# Mutations in a minibinder against a MORN repeat variant

The target was a MORN repeat variant from *Salipaludibacillus aurantiacus*.

Target sequence: MVKYNVVKIEYHDKNGKKIKFDCQDVELFDNTPEYTGYWSAERVTYKDFRLTEKNRSQFIFYTDQHIRLEGRGAVQSNGQNGYSIIGEGELVRK

Starting minibinder: SAEALRIERRAAEIGRRLIAEVEAKGAENMDEDEAAQKWLGLGKARRDLEAGPNSESPEIKALVKRIARVMGQLQAQLIKLWDERDRRENAQ

Computed backbone of the complex, before any changes:
């Protein structure tokens, strides 16, 4: 499992509008080598994520190591004014 | 450290409890919210166990493998439910 500290997230909403926001304390977990090619982003506090809740979107993650990662996932409320992104398939390094 | 051991014990307890709940109900019988919450909870437990002081012990490795297997079952259910929603929305 590989962990990244995420500093910015980008995605397109259902209308195709590009959304990009800075983040703090967001962790991206990539578990591709072990049992399944899945990933998650945790502790995302962007309030407008309620507009993408339960819809799958393509997300771009910008890390503090200047790495870009892209993957498809679904937003899930964690009940603490925050969200998780549950990934499907692989994260692709750009 | 004593704190690291406490975190590991809690992660093992949570992991075993969530596994038991999934095995009792079956991942295929869960709705999206339930499957997602159990998947996220198991993921945290796994990360805490892998970071723990006994991460290399046979007992913890076995628990991590069991957690990973159950997470795979939950992920398959989530993907199925997400695909069904996409098909419904595209048909409208």
């Amino acid at each position: 499992m590989v962990k990244y500290n995420v500093v910015k997230i980008e995605y397109h909403d259902k209308n195709g509008k590009k959304i990009k926001f800075d983040c703090q304390d967001v962790e991206l977990f990539d578990n591709t080598p072990e049992y399944t090619g899945y990933w998650s982003a945790e502790r995302v506090t962007y309030k407008d994520f309620r507009l993408t809740e339960k819809n799958r979107s393509q997300f771009i993650f910008y890390t503090d190591q200047h790495i870009r990662l892209e993957g498809r996932g679904a937003v899930q409320s964690n009940g603490q004014n925050g969200y998780s992104i549950i990934g499907e398939g692989e994260l692709v390094r750009k | 450290s004593a704190e690291a051991l406490r975190i590991e014990r809690r992660a093992a307890e949570i992991g075993r409890r969530l596994i038991a709940e999934v095995e009792a109900k079956g991942a295929e019988n869960m709705d999206e919210d339930e499957a997602a919450q159990k998947w996220l909870g198991l993921g945290k437990a796994r990360r805490d166990l892998e970071a723990g002081p006994n991460s290399e012990s046979p007992e913890i490795k076995a628990l991590v493998k069991r957690i990973a297997r159950v997470m795979g079952q939950l992920q398959a259910q989530l993907i199925k439910l997400w695909d069904e929603r996409d098909r419904r929305e595209n048909a409208q």

All structures and changes in binding described here were predicted computationally rather than measured.

## Q75E

Q75E ranked far worse than the starting design, which served as the initial reference. The glutamine, on binder helix 3, had only grazed target T36, Y38, G87 and E88, and the mutant could not be placed reliably. Glutamate is similar in shape but negatively charged, so repulsion from target E88 was a plausible cause.

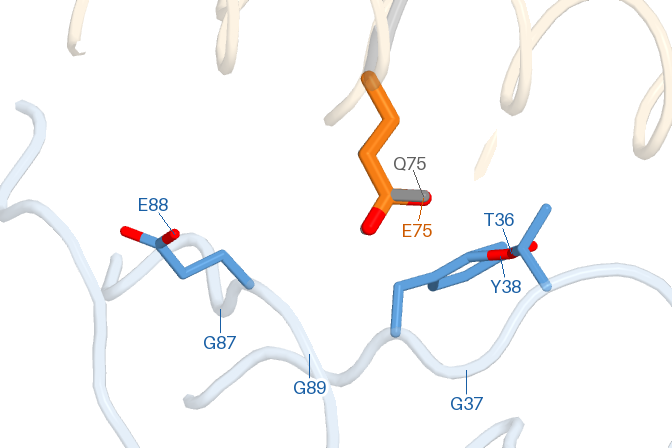
Q75E overlaid on the reference pose near target Y38 and E88, with the old side chain gray, the new one orange and target residues blue. These views use one predicted model apiece and draw its polar contacts as dashes; the text counts only contacts that most of the models share.

## L40T

The predicted effect of L40T was strongly negative. From binder helix 2, leucine had rested against target strand residues S84 and I86, whereas the shorter, more polar threonine only brushed target Q76 and N78. The binder shifted, and its W39, R47 and W82 lost contact with target Y38, M1 and E88, respectively. Binder R46 gained a salt bridge to target E42 and binder W39 reached target S84, but binder R47 approached the like-charged target R43. Leucine apparently helped to seat the whole helix.

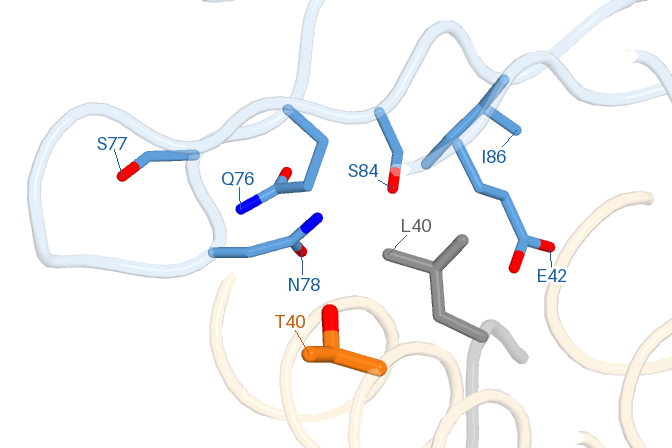
L40T with target Q76, N78, S84 and I86.

## W82D

W82D greatly underperformed in silico. The tryptophan on binder helix 3 had lain against target R56, A74, I86 and E88, with a backbone hydrogen bond to R56. No dependable complex emerged with aspartate, which probably left this broad surface uncovered while bringing negative charge close to target E88.

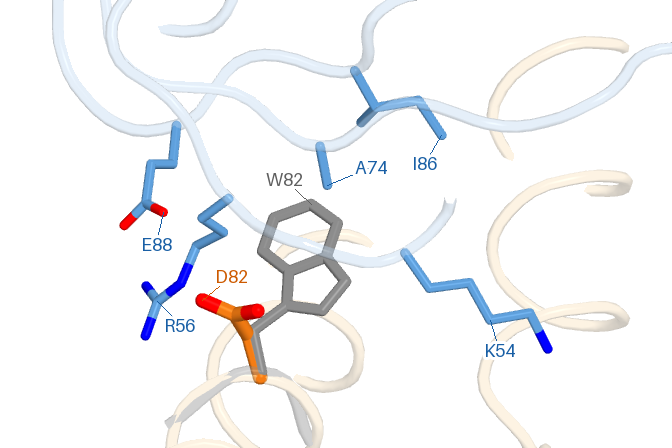
W82D overlaid on the reference pose beside target R56, A74, I86 and E88.

## Q75L

Q75L outperformed the starting design in silico and became the reference. Where glutamine had made only glancing contact, leucine settled against target loop residues G37 and Y38. Elsewhere, binder E32 gained packing and a hydrogen bond with target Q76, although binder D86 lost its salt bridge to target R72 and binder D33 neared the like-charged target E53. Together with Q75E, this suggested a site suited to a nonpolar side chain, which can cover a tyrosine ring without the cost of stripping water from a polar group.

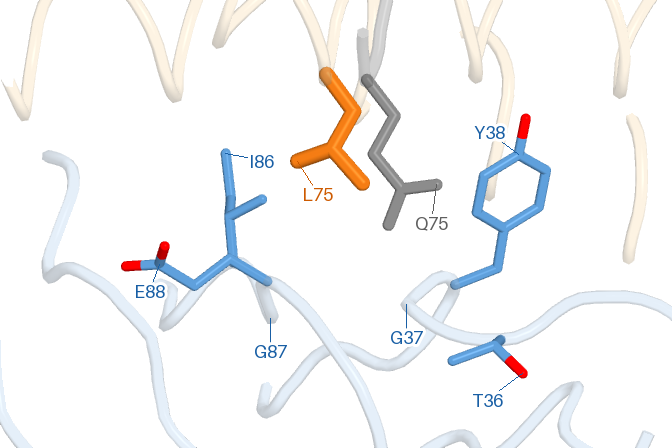
Q75L with target G37, Y38 and E88.

## L40V

L40V was expected to be a much weaker binder than the new reference. Leucine's contacts with target S84 and I86 gave way to an uncertain binding arrangement. Because valine is nonpolar, polarity alone seemed unlikely to explain the earlier threonine result. Both replacements are shorter than leucine and branch next to the backbone, which limits their reach and is less favorable in a helix.

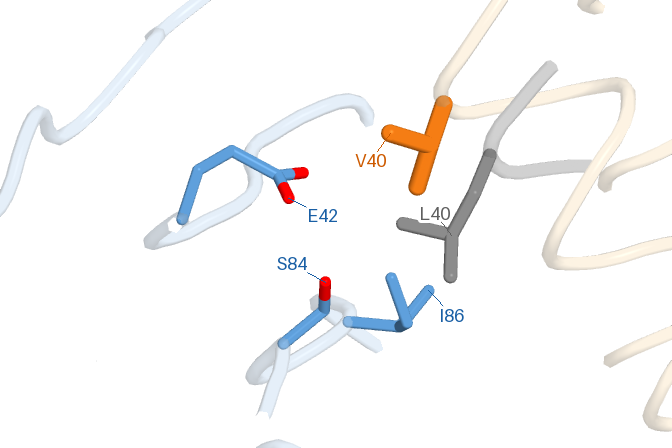
L40V with target E42, S84 and I86.

## I79E

I79E ranked far below the reference. The isoleucine on binder helix 3 had leaned on target E88, and the mutant had no well-defined position on the target. Glutamate offers a short hydrocarbon stretch for packing, but placing a second carboxylate against it probably turned that contact into repulsion.

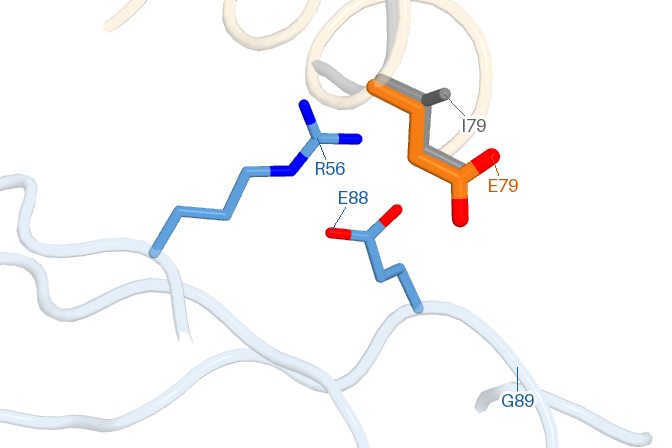
I79E overlaid on the reference pose near target R56 and E88.

## D86W

For D86W, the predicted effect was markedly negative. The aspartate, late in binder helix 3, had formed a salt bridge with target R56. Tryptophan can stack on arginine, but no credible complex was obtained here. Either the missing charge or the added bulk could have been responsible.

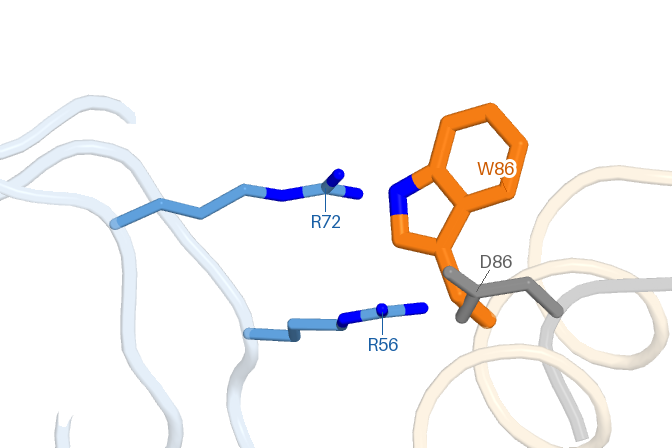
D86W overlaid on the reference pose beside target R56 and R72.

## D33S + R47V

D33S + R47V underperformed badly in silico. On binder helix 2, D33 had paired with target K54 despite lying near target E53, while R47 had contacted target M1 and F29 and formed a salt bridge with target E42. The double mutant could not be positioned with confidence. Neither replacement could preserve the charge pairing, but their separate effects were unresolved.

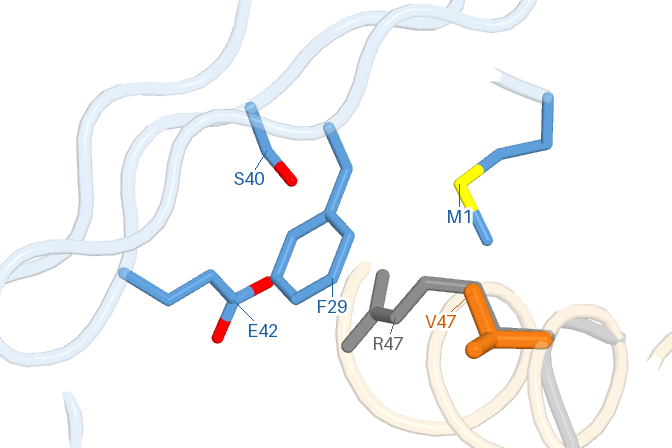
R47V from the double mutant, overlaid on the reference pose near target M1, F29 and E42.

## R47N + D86A

R47N + D86A ranked much worse than the reference. Asparagine lacked the length and charge with which binder R47 had engaged target M1, F29 and E42, and alanine could not reproduce the salt bridge from binder D86 to target R56. The modelled placement was unreliable, and either mutation or both could have accounted for this.

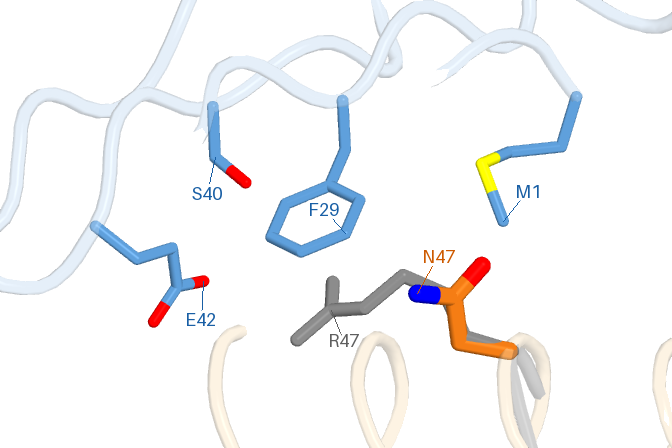
R47N from the double mutant, overlaid on the reference pose near target M1, F29 and E42.

## R47I

R47I was expected to bind far more weakly. Isoleucine gave up the arginine's contacts with target M1, F29 and E42 and met target E88 instead. Binder E32 also lost its packing on target K54, and binder R46 its packing on target Y35, although binder D33 moved clear of target E53. Nonpolar character alone was apparently insufficient at this position.

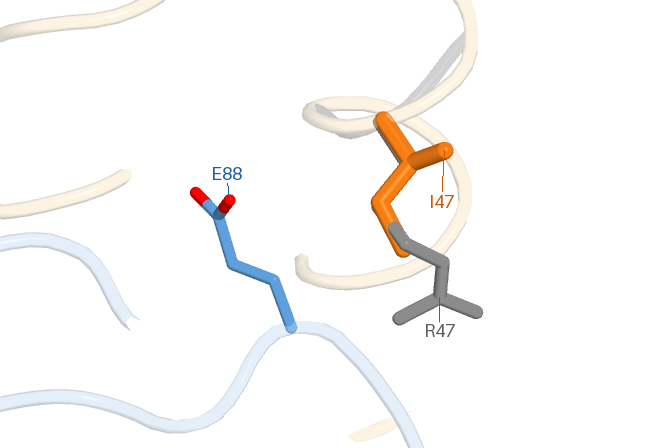
R47I beside target E88, with the reference binder overlaid on the mutant pose.

## R47Y

R47Y also had a large negative predicted effect. Tyrosine retained contact with target M1 and F29 and added target K3, but could not form the salt bridge to target E42. The binder moved, and its E32 lost the hydrogen bond to target Q76. Taken together, the replacements at this position suggested that arginine suited it by combining a long, flexible chain with a positive tip.

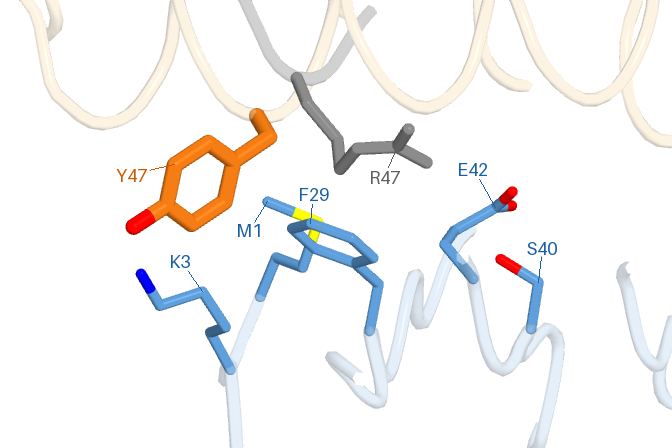
R47Y with target M1, K3, F29 and E42.

## G72T

G72T ranked about level with the reference and was not carried forward. The glycine on binder helix 3 had made a backbone hydrogen bond to target Y38, which threonine kept and supplemented through its side chain. However, binder L75 no longer packed against that tyrosine, binder E32 lost its packing on target Q76, and the salt bridge between binder R47 and target E42 disappeared. Gains and losses may have cancelled. The result also suggested that this salt bridge was only part of the arginine's value.

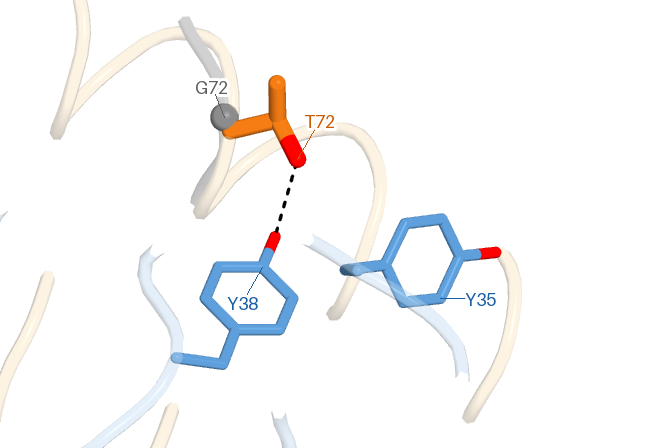
G72T with target Y35 and Y38.

## R85W

R85W fell far behind the reference in silico. The arginine on binder helix 3 had lain along target K54 and donated a hydrogen bond to its backbone. With tryptophan, the binding geometry was unresolved, perhaps because the rigid ring could not reach the same backbone acceptor.

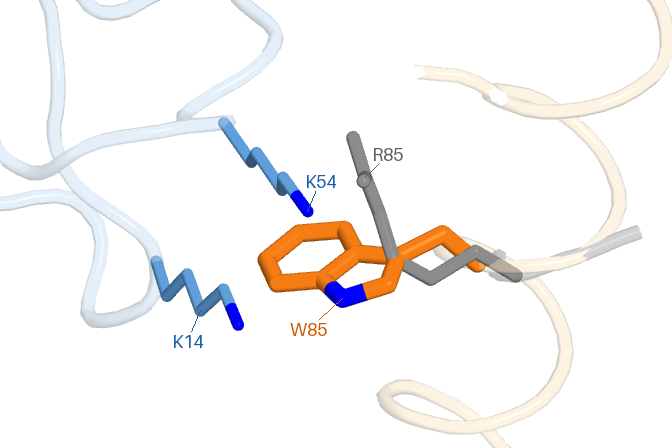
R85W overlaid on the reference pose near target K14 and K54.

## R46D

The predicted effect of R46D was severely negative. In the reference, this arginine on binder helix 2 rested on target Y35, whereas the mutant yielded no trustworthy arrangement. Aspartate may have been poorly tolerated because it brought a short, acidic side chain toward an aromatic loop that also carried target E34.

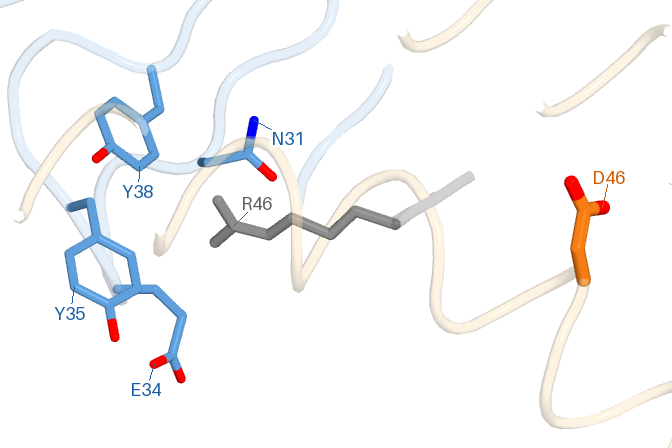
R46D overlaid on the reference pose near target N31, E34, Y35 and Y38.

## L40N + E50L

L40N + E50L was expected to be a far weaker binder. On binder helix 2, L40 had engaged target S84 and I86, while E50 had only skimmed target M1 and N31. The mutant's placement was doubtful. Losing leucine's reach would fit the other results at position 40, but a contribution from E50L could not be excluded.

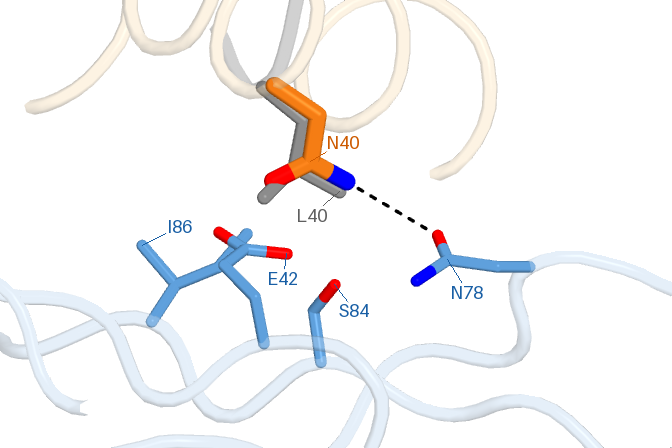
L40N from the double mutant with target E42, S84 and I86.

## R17E + R46M

R17E + R46M ranked better and became the reference. Position 17, on binder helix 1, had no consistent target contact before or after mutation. At binder position 46, arginine's packing on target Y35 was replaced by only faint methionine contacts with target N31 and Y38. These contacts did not explain the gain, and neither mutation was tested alone. The pair did suggest that R46D had suffered from something beyond the loss of positive charge.

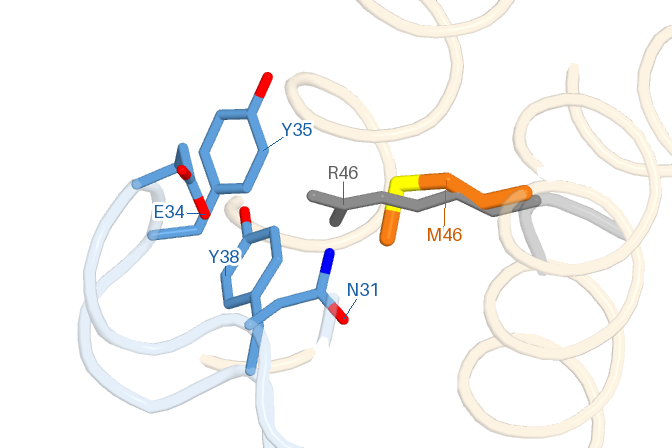
R46M from the double mutant with target N31, Y35 and Y38.

## What the predictions favored

The best design, R17E + R46M + Q75L, ranked far better than the starting design and had a confidently predicted interface.

Final sequence: SAEALRIERRAAEIGRELIAEVEAKGAENMDEDEAAQKWLGLGKAMRDLEAGPNSESPEIKALVKRIARVMGQLLAQLIKLWDERDRRENAQ

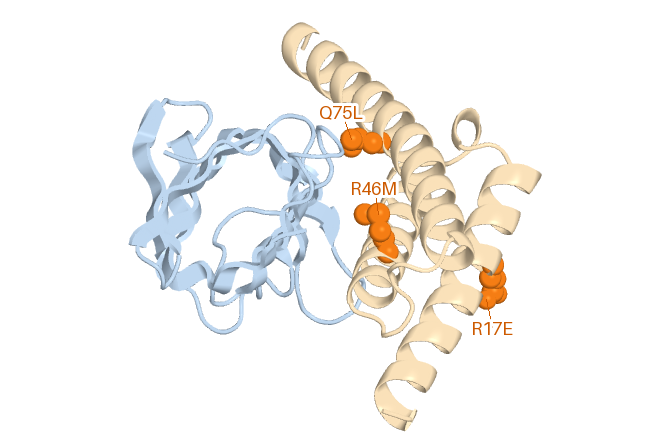
The final complex, with the target pale blue, the binder pale orange and side chains differing from the start shown as orange spheres.

The predictions favored nonpolar coverage of the target's strands and adjacent loops from binder helices 2 and 3. On the binder, this meant leucine at 40 against target S84 and I86, a large aromatic at 82 across target R56, A74, I86 and E88, isoleucine at 79 against target E88, and leucine at 75 against target G37 and Y38. Binder W39, M71 and L78 added to this surface but were never varied.

Around this core, the predictions favored binder R47 for target M1, F29 and E42, binder R85 for the backbone of target K54, and binder D86 for target R56. Binder D33, D83 and E89 also paired with target K54, R56 and K14, respectively, although their individual value was not established. Binder position 72 tolerated threonine, and position 46 accepted methionine alongside R17E.

The changes to avoid, according to the predictions, were acidic residues at binder positions 46, 75, 79 and 82, shorter side chains at 40, replacement of the arginine at 47, and tryptophan in place of the charged residues at 85 and 86.